# Shaping a nanobody against the ribonuclease P protein

The starting design is a nanobody (VHH) that sits against helices and neighbouring loops of the ribonuclease P protein component from Gammaproteobacteria. All structures and binding outcomes here are computed predictions, not measurements.

Target sequence: MVSFSFPRQRRLLSAGDFRHVFDQACYKAYCPGLLLLAAPSQTEETRLGFVIGKKHVRLAVNRNRIKRVVRDSFRHHQHDLPPLDIIVLAVKGAANIDTQQLHGQLDKAWRQLCRKAQTKSHQDGQAPKTRNRAAKHQA

Starting nanobody: EVQLVESGGGLVQAGGSLRLFCAASGFTVSDYSIAWLRQAPGKRREWVALISSEGYLFYADSVKDRFTISRDNAKNTVSLQMNSLKPEDTAIYFCARRDPGGYRLWGQGTQVTVSS

Structure prediction before any mutation:
């Protein structure tokens, strides 16, 4: 059986790691019942941690199911993210998460983080340089 | 065989510019995220910039607005335009391919030295 382990290099491990994200978070993305908080990584790797408490998701089996779906989604997207430290936080509505739909919702959330973390290719407001060149060729 | 090779490093005065190149062979650069990282003497390697397979551009705060990452698919290269260089930009610069397992493929590095 090939297991895609969640190696320590991909995990937020210490209280200091979590405090850094809470103190320095500058990007947010949302799914129903989940908040993704991101700060620039303290390493050159993108890392993931969870704050999914009994207050929002009472049964451990459900907390673990949510974590498993998020880890799987992260594994498929993390290499296209910049180095971020990311906390997945349970919020109001987490008890009602439909894990069947969660993969698609997470795909959108990772893209939202990418867009927000992207240094707009032009702080001067011209994101589509390719569009400007295409307009020249059309003229 | 799969390789990355950096070039374009050198000595430049503070305030000057350099352009680094990362040439890929054995794979197509647009299929992967490619990053630039740097390591100054006695310091940890730090991430500088990344271009995703989808074309999103990301920069470390220390180089925002001074450095520009770009990709040339016809030449199968990624480049880093470095403007307004500072002595603290002095480092060996590496390009690396971002795989699901991390930074598994690295170039040999190219030295950038910024004199005051």
């Amino acid at each position: 059986m090939v297991s895609f382990s969640f190696p320590r290099q991909r995990r937020l491990l210490s209280a200091g790691d979590f405090r850094h994200v809470f103190d320095q978070a500058c990007y947010k993305a949302y799914c129903p019942g989940l908040l993704l908080l991101a700060a620039p990584s303290q390493t050159e790797e993108t890392r993931l941690g969870f704050v999914i408490g009994k207050k929002h998701v009472r049964l451990a089996v459900n907390r673990n199911r949510i974590k498993r779906v998020v880890r799987d989604s992260f594994r498929h997207h993390q290499h296209d993210l910049p180095p971020l430290d990311i906390i997945v936080l349970a919020v109001k509505g987490a008890a009602n998460i439909d894990t069947q739909q969660l993969h698609g919702q997470l795909d959108k959330a990772w893209r939202q983080l990418c867009r927000k973390a992207q240094t707009k290719s032009h702080q001067d407001g011209q994101a589509p340089k390719t569009r400007n060149r295409a307009a020249k060729h059309q003229a | 065989e799969v390789q990355l090779v950096e070039s374009g490093g050198g000595l430049v005065q503070a305030g000057g510019s350099l352009r680094l190149f990362c040439a890929a062979s054995g794979f197509t650069v647009s299929d992967y995220s490619i990053a630039w990282l740097r390591q100054a003497p006695g310091k940890r390697r730090e991430w500088v910039a990344l271009i995703s397979s989808e074309g999103y551009l990301f920069y470390a705060d220390s180089v925002k607005d001074r450095f520009t990452i770009s990709r040339d698919n016809a030449k199968n290269t990624v480049s880093l335009q470095m403007n307004s260089l500072k002595p603290e930009d002095t480092a060996i610069y590496f390009c690396a391919r971002r795989d699901p397992g991390g930074y598994r493929l690295w170039g040999q590095g190219t030295q950038v030295t910024v004199s005051s």

Numbering runs sequentially along each chain, not by an antibody scheme. The binder's S33 in CDR1 and S53 in CDR2 hydrogen-bond to target D80. Further along CDR2, E54 forms a salt bridge with target R111, while Y56 through Y59 lie along the target's C114 to T119 stretch. CDR3 meets target H79 and L81 through R98, and target R10 and Q78 through P100. Framework residues L37 and W47 rest on target E44 and P83.

Each variant is compared with the parent sequence, the best design up to that point.

## E54->S + R98->I

What happens when CDR2 and CDR3 each give up a charge, through E54->S + R98->I?

The variant is predicted to bind far worse, and the parent sequence stays. Serine cannot keep the salt bridge to target R111, and isoleucine cannot make arginine's hydrogen bonds to target T46 and the L81 backbone. No reliable pose emerges, and either loss could be responsible.

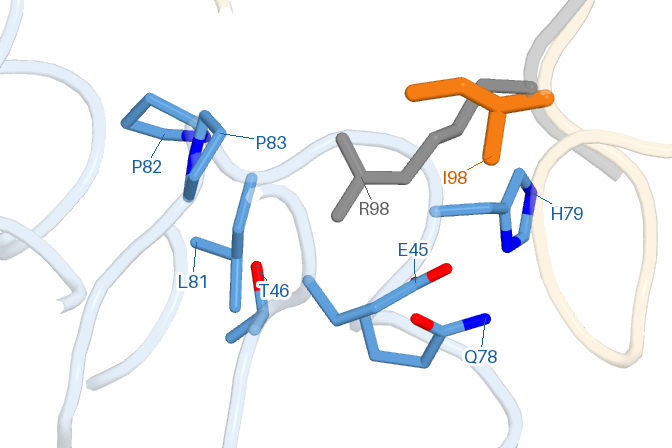
R98->I overlaid on the parent pose, with the old side chain gray, the new one orange, and target residues including T46, H79 and L81 blue. Here and below, any dashes link polar atoms that lie close in one sampled model; a bond that most other predictions lack is treated as absent in the text.

## Y59->K + R98->I

How does R98->I fare alongside Y59->K?

The pair underperforms in silico and is dropped. Besides removing arginine's polar tip, it replaces the CDR2 ring lying against target T119 with a flexible, charged chain. The binder's placement becomes uncertain, and the two effects cannot be separated.

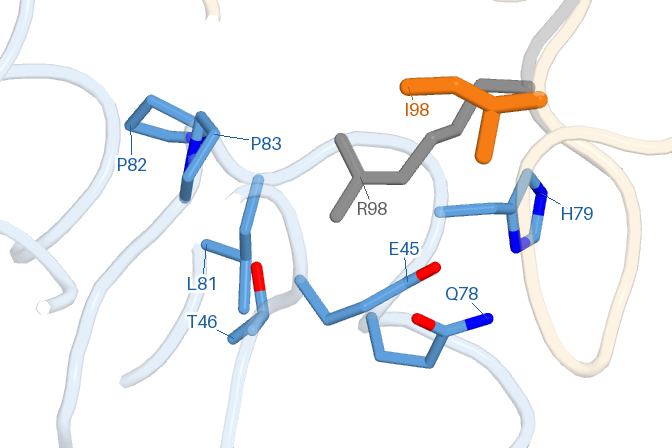
R98->I overlaid on the parent pose, near target T46, H79 and L81.

## F58->H

What does exchanging one ring for another, F58->H, do in CDR2?

It is expected to hurt greatly, so F58 stays. Phenylalanine nestles among target P82, C114, A117 and Q118, whereas the histidine variant cannot be placed with confidence. This largely nonpolar patch probably suits a smaller, more polar ring poorly.

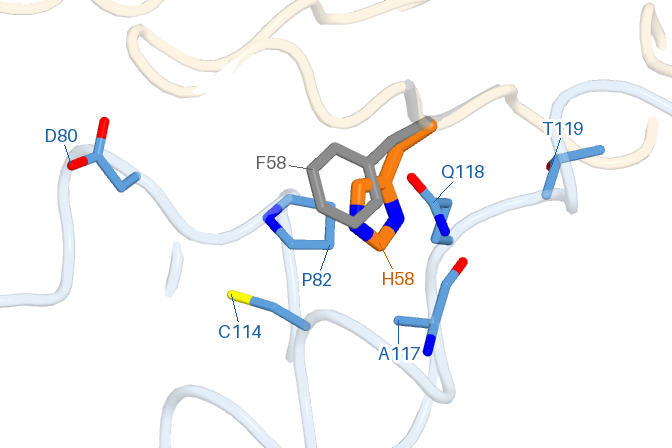
F58->H overlaid on the parent pose, among target P82, C114, A117 and Q118.

## L57->W + R104->K

What follows from L57->W in CDR2 together with R104->K in CDR3?

This variant is predicted to bind better and becomes the parent sequence. L57 has a backbone hydrogen bond to target T119; in the shifted pose, W57 lies against target P128. Position 104 has no steady target contact before or after, making tryptophan's broad surface the likelier contributor, though this pair alone cannot show it. The shift also brings binder E54 near the like charge of target D80.

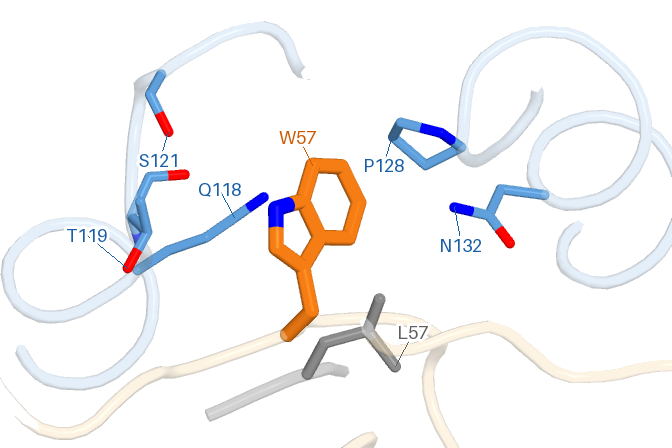
L57->W beside target Q118, T119 and P128.

## S33->T + P100->Q

How does the binder respond to S33->T in CDR1 plus P100->Q in CDR3?

It underperforms by a wide margin in silico, and neither substitution is kept. S33 hydrogen-bonds to target D80 and the H79 backbone, while P100 touches target H79 and bonds through its backbone to Q78. Threonine's methyl may crowd the site, or losing proline may loosen the loop, but there is no dependable pose to check.

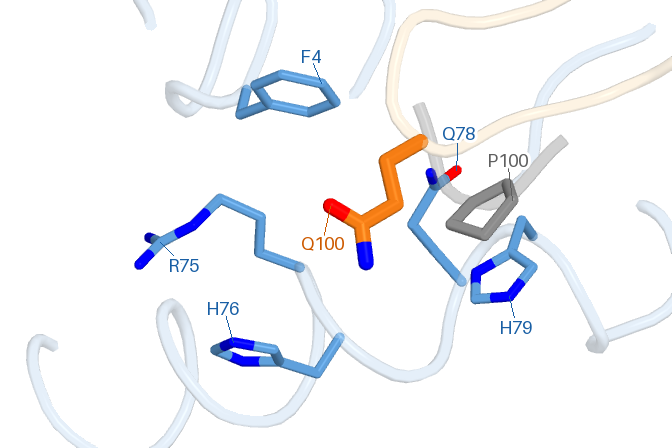
P100->Q near target R75, Q78 and H79.

## W57->L + F58->T

What if two neighbouring CDR2 aromatics change, as in W57->L + F58->T?

Predicted binding is far worse, so both rings remain. The variant removes the tryptophan touching target P128 and puts a short, polar threonine in place of the ring beside target P82 and A117. Lost nonpolar surface is a plausible cause, although the new contacts are unresolved.

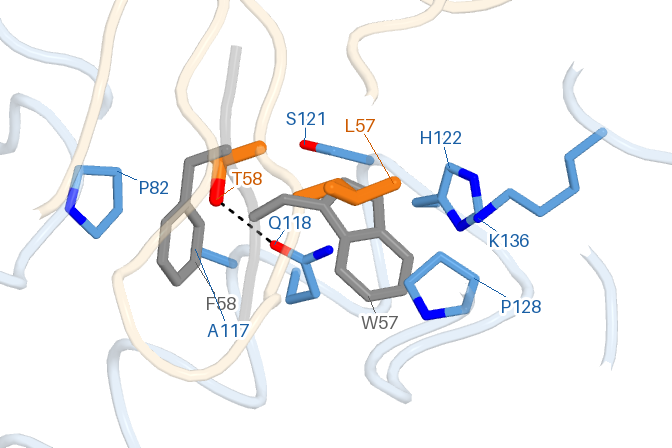
W57->L + F58->T with target P82, A117, Q118 and P128.

## S33->T + L50->V + F58->L

How do the conservative substitutions S33->T + L50->V + F58->L add up?

Together they are expected to hurt severely and are discarded. In the parent sequence, S33 bonds to target H79 and D80, L50 in CDR2 only grazes target D80 and L81, and F58 covers the patch around target P82. Leucine is nonpolar but lacks that flat ring. With no trustworthy pose, no single substitution can be blamed.

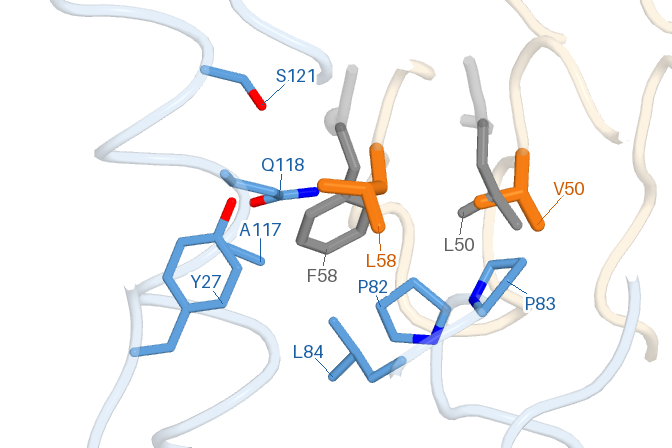
L50->V + F58->L near target P82, P83, A117 and Q118.

## F58->N + K104->R

What comes of F58->N combined with the reversion K104->R?

The variant is predicted to bind much worse and is set aside. Its pose is uncertain, but K104 has no steady target contact to lose. Suspicion therefore falls on the small, polar asparagine replacing the ring against target P82 and C114.

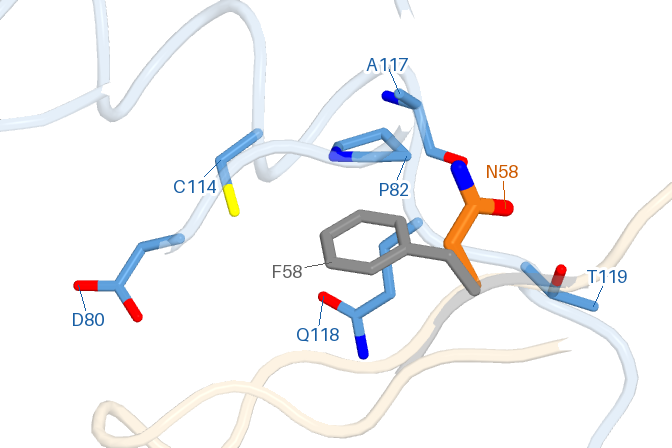
F58->N overlaid on the parent pose, by target P82, C114 and A117.

## Y56->K + G101->D

What is the effect of adding charges with Y56->K in CDR2 and G101->D in CDR3?

The combination underperforms in silico, leaving the parent sequence unchanged. Y56 spans target C114, R115 and Q118, but lysine reaches only Q118. D101 keeps glycine's backbone hydrogen bond to target R10. The pose shifts and binder W47 loses touch with target P82, so reduced packing may explain the decline.

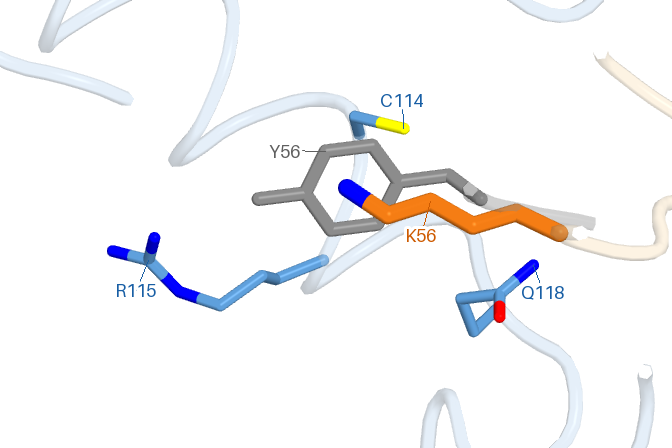
Y56->K beside target C114, R115 and Q118.

## S53->K + W57->L

Where does the CDR2 pair S53->K + W57->L lead?

It leads to far worse predicted binding and is not carried forward. The parent's S53 hydrogen-bonds to target D80, and its W57 touches target P128; the variant has no clear placement. Lysine could complement aspartate's charge, but may be too long for a spot that fits serine.

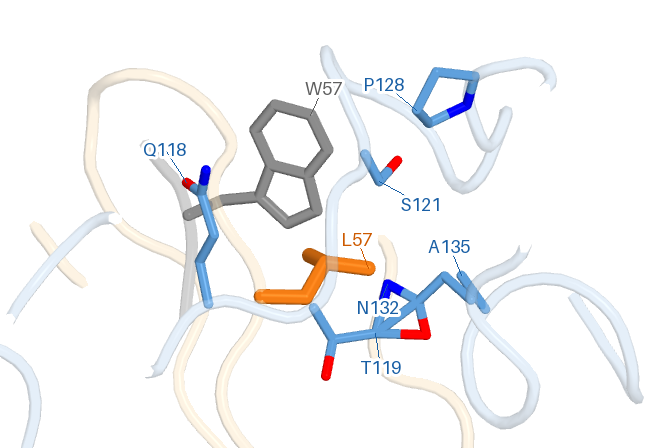
W57->L near target Q118, T119 and P128.

## R98->K

Does the choice of basic residue matter when R98->K is made alone?

Predicted binding is about the same, and the parent sequence keeps arginine. Lysine loses the hydrogen bond to target T46 but retains the H79 contact and L81 backbone bond, and adds a bond to the Q78 backbone. As the pose shifts, binder W57 also engages target Q118. The gains and losses appear to balance.

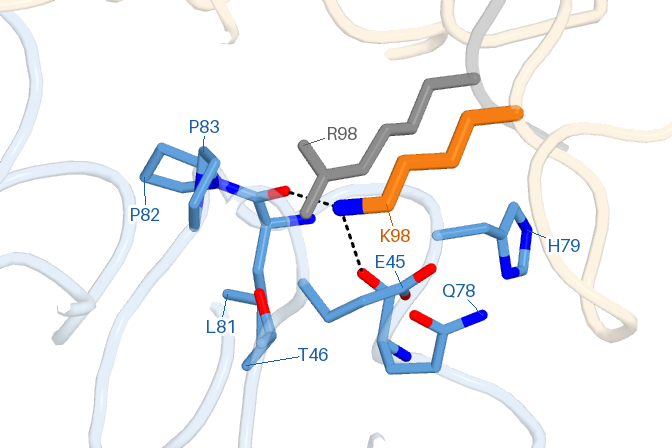
R98->K among target T46, Q78, H79 and L81.

## S33->D + F58->S

How does the interface take S33->D + F58->S?

This variant heavily underperforms in silico and is dropped. Aspartate puts a negative charge where serine bonds to the acidic target D80, while S58 offers little to cover target P82 and A117. Repulsion and lost packing are both plausible, though no credible pose confirms either.

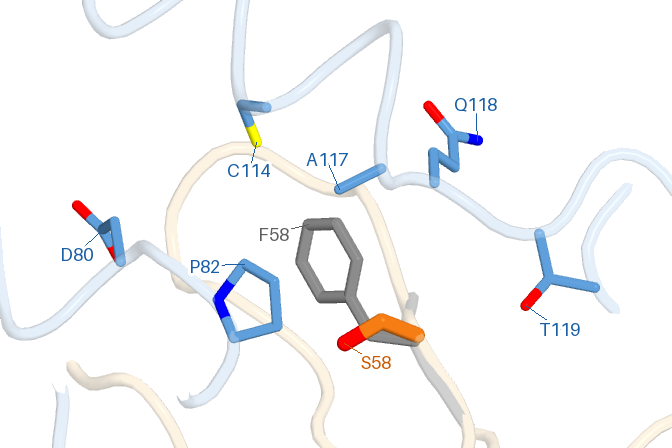
F58->S overlaid on the parent pose, near target D80, P82 and A117.

## F58->I

What happens with F58->I, which keeps the position hydrophobic?

It is predicted to bind far worse, and phenylalanine is retained. The contacts with target P82, C114, A117 and Q118 give way to an undetermined pose. Since this substitution stands alone, it suggests that the patch needs phenylalanine's size and flat shape as well as its nonpolar character.

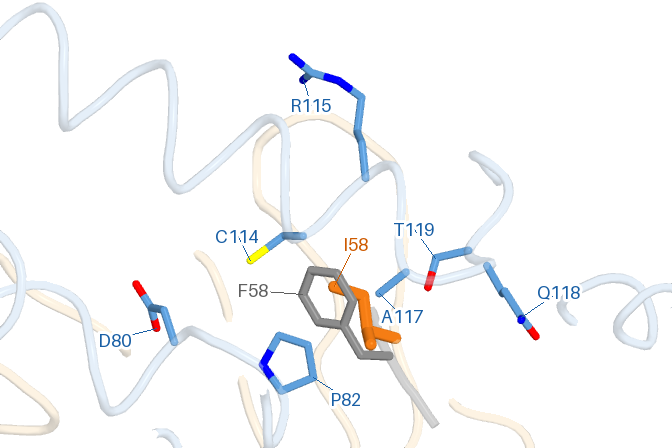
F58->I among target P82, C114, A117 and Q118.

## W57->L

What does the reversion W57->L do by itself?

It is expected to hurt, so W57 stays. Leucine regains the backbone bond to target T119 but gives up the P128 contact. In the shifted pose, binder Y56 loses target R115, while framework R44 gains a bond to the target's Q42 backbone and binder E54 moves away from target D80. With K104 held constant, this isolates a predicted benefit from tryptophan.

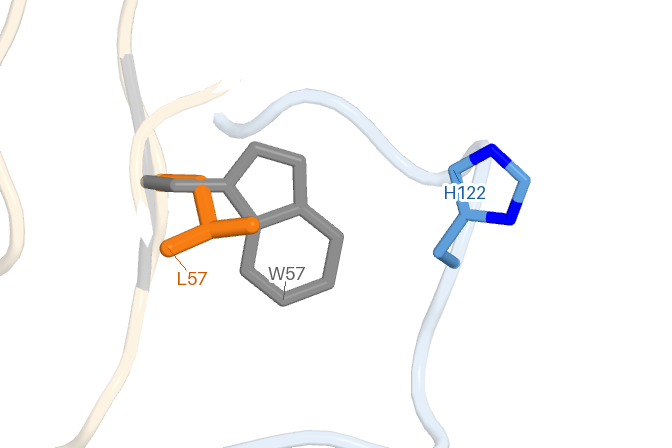
W57->L near target H122, with the parent binder overlaid on the new pose.

## E54->L + R98->K + D99->E

What results from E54->L in CDR2 with R98->K + D99->E in CDR3?

The trio outperforms in silico and becomes the parent sequence. The pose adjusts, and L54 rests against target D80, where glutamate brought a like charge. K98 contacts target Q78 and H79 and keeps the L81 backbone bond, though not the bond to T46. D99 only brushes target H79, whereas E99 bonds through its backbone to target Q78. R98->K alone changes little, so relieved repulsion or the new bond probably accounts for the gain.

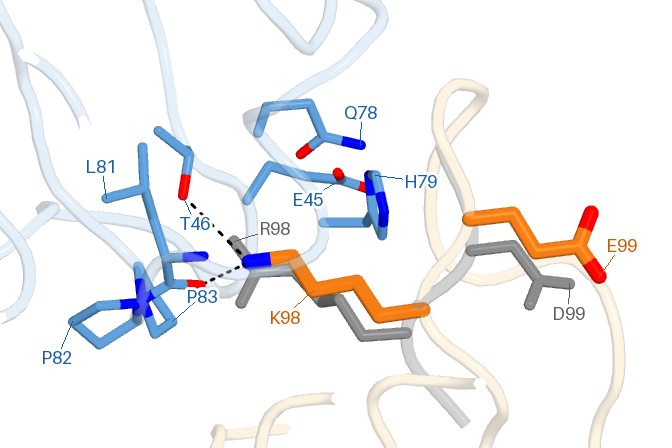
R98->K + D99->E beside target Q78, H79 and L81.

## S52->L + G55->A

What if two small CDR2 residues grow, through S52->L + G55->A?

Modelled binding becomes much worse, and both are rejected. S52 sits against target D80, where leucine may not fit. G55 has no steady target contact, but may permit a turn that alanine strains. Without a well-defined pose, both explanations remain tentative.

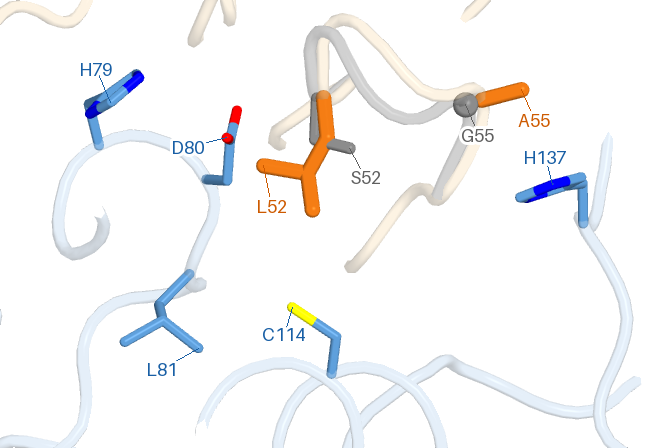
S52->L + G55->A overlaid on the parent pose, near target H79, D80 and L81.

## F58->L + Y59->W

How does redistributing CDR2 bulk with F58->L + Y59->W turn out?

It is expected to hurt sharply, and the parent sequence stands. The rings against target P82 and T119 both change, and the binder no longer settles convincingly. Losing F58 could suffice, judging by its single substitutions, so the effect of W59 is unknown.

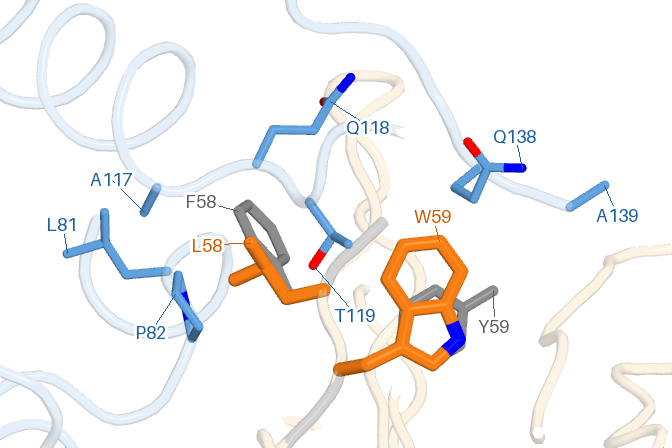
F58->L + Y59->W overlaid on the parent pose, by target P82, Q118 and T119.

## G102->W

What happens when G102->W puts the largest side chain into CDR3?

The variant is predicted to bind better and is carried forward. Glycine only skims target R10, E45 and Q78, while tryptophan lies against target F6, P7, R10, F74, R75 and Q78. Its indole probably suits these rings and long side chains. The pose shifts too: binder L50 meets target L81, and binder W57 and G101 gain backbone bonds to target T119 and R75, respectively, while binder P100 loses its bond to target Q78.

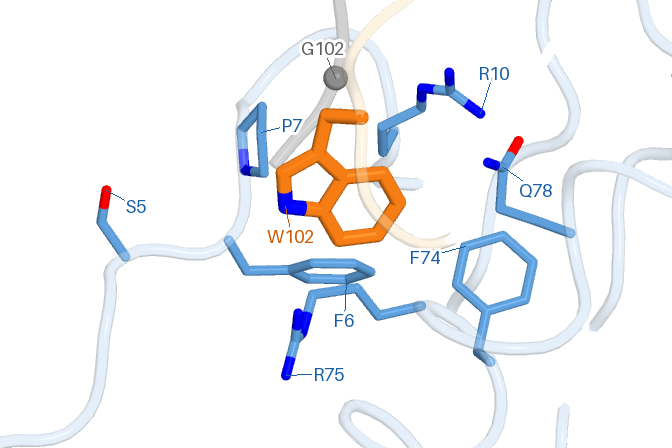
G102->W among target F6, P7, R10, F74, R75 and Q78.

## The resulting design and what the target wants

The best design overall carries E54->L + L57->W + R98->K + D99->E + G102->W + R104->K. It is predicted to bind far better than the start, with moderate confidence in its modelled interface.

Final nanobody: EVQLVESGGGLVQAGGSLRLFCAASGFTVSDYSIAWLRQAPGKRREWVALISSLGYWFYADSVKDRFTISRDNAKNTVSLQMNSLKPEDTAIYFCARKEPGWYKLWGQGTQVTVSS

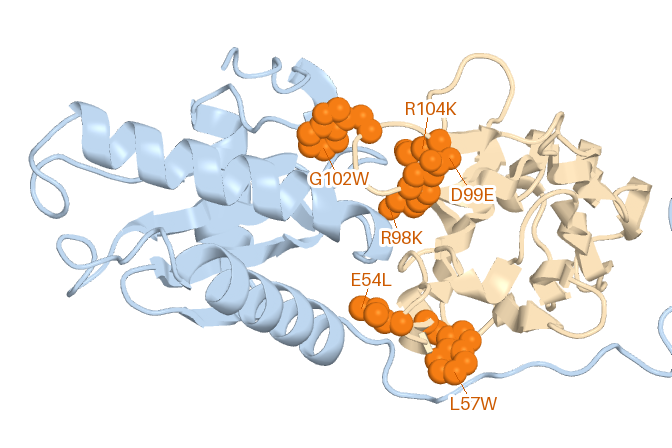
The whole final complex, with the target pale blue, the binder pale orange and side chains that differ from the start as orange spheres.

The predictions favor an aromatic run at binder positions 56 to 59. Its centre is F58, against target P82, C114, A117 and Q118: every variant replacing it fares far worse in silico, including those with histidine or isoleucine alone. Tryptophan is favored over leucine at 57, where it finally meets target Q118, T119 and H122. In CDR3, tryptophan is also favored at 102, covering the patch around target F6 and F74.

Around target D80, the predictions favor small serines at binder positions 33, 52 and 53, and leucine at 54. That evidence comes from combined substitutions, as does the support for binder Y56, Y59 and E99. At binder position 98, either arginine or lysine reaches the target's L81 backbone. The changes to avoid, on these predictions, are replacing F58 above all and, more tentatively, trading the CDR2 tyrosines for lysine, putting isoleucine at 98, or bringing bulk or negative charge to the serine positions facing target D80.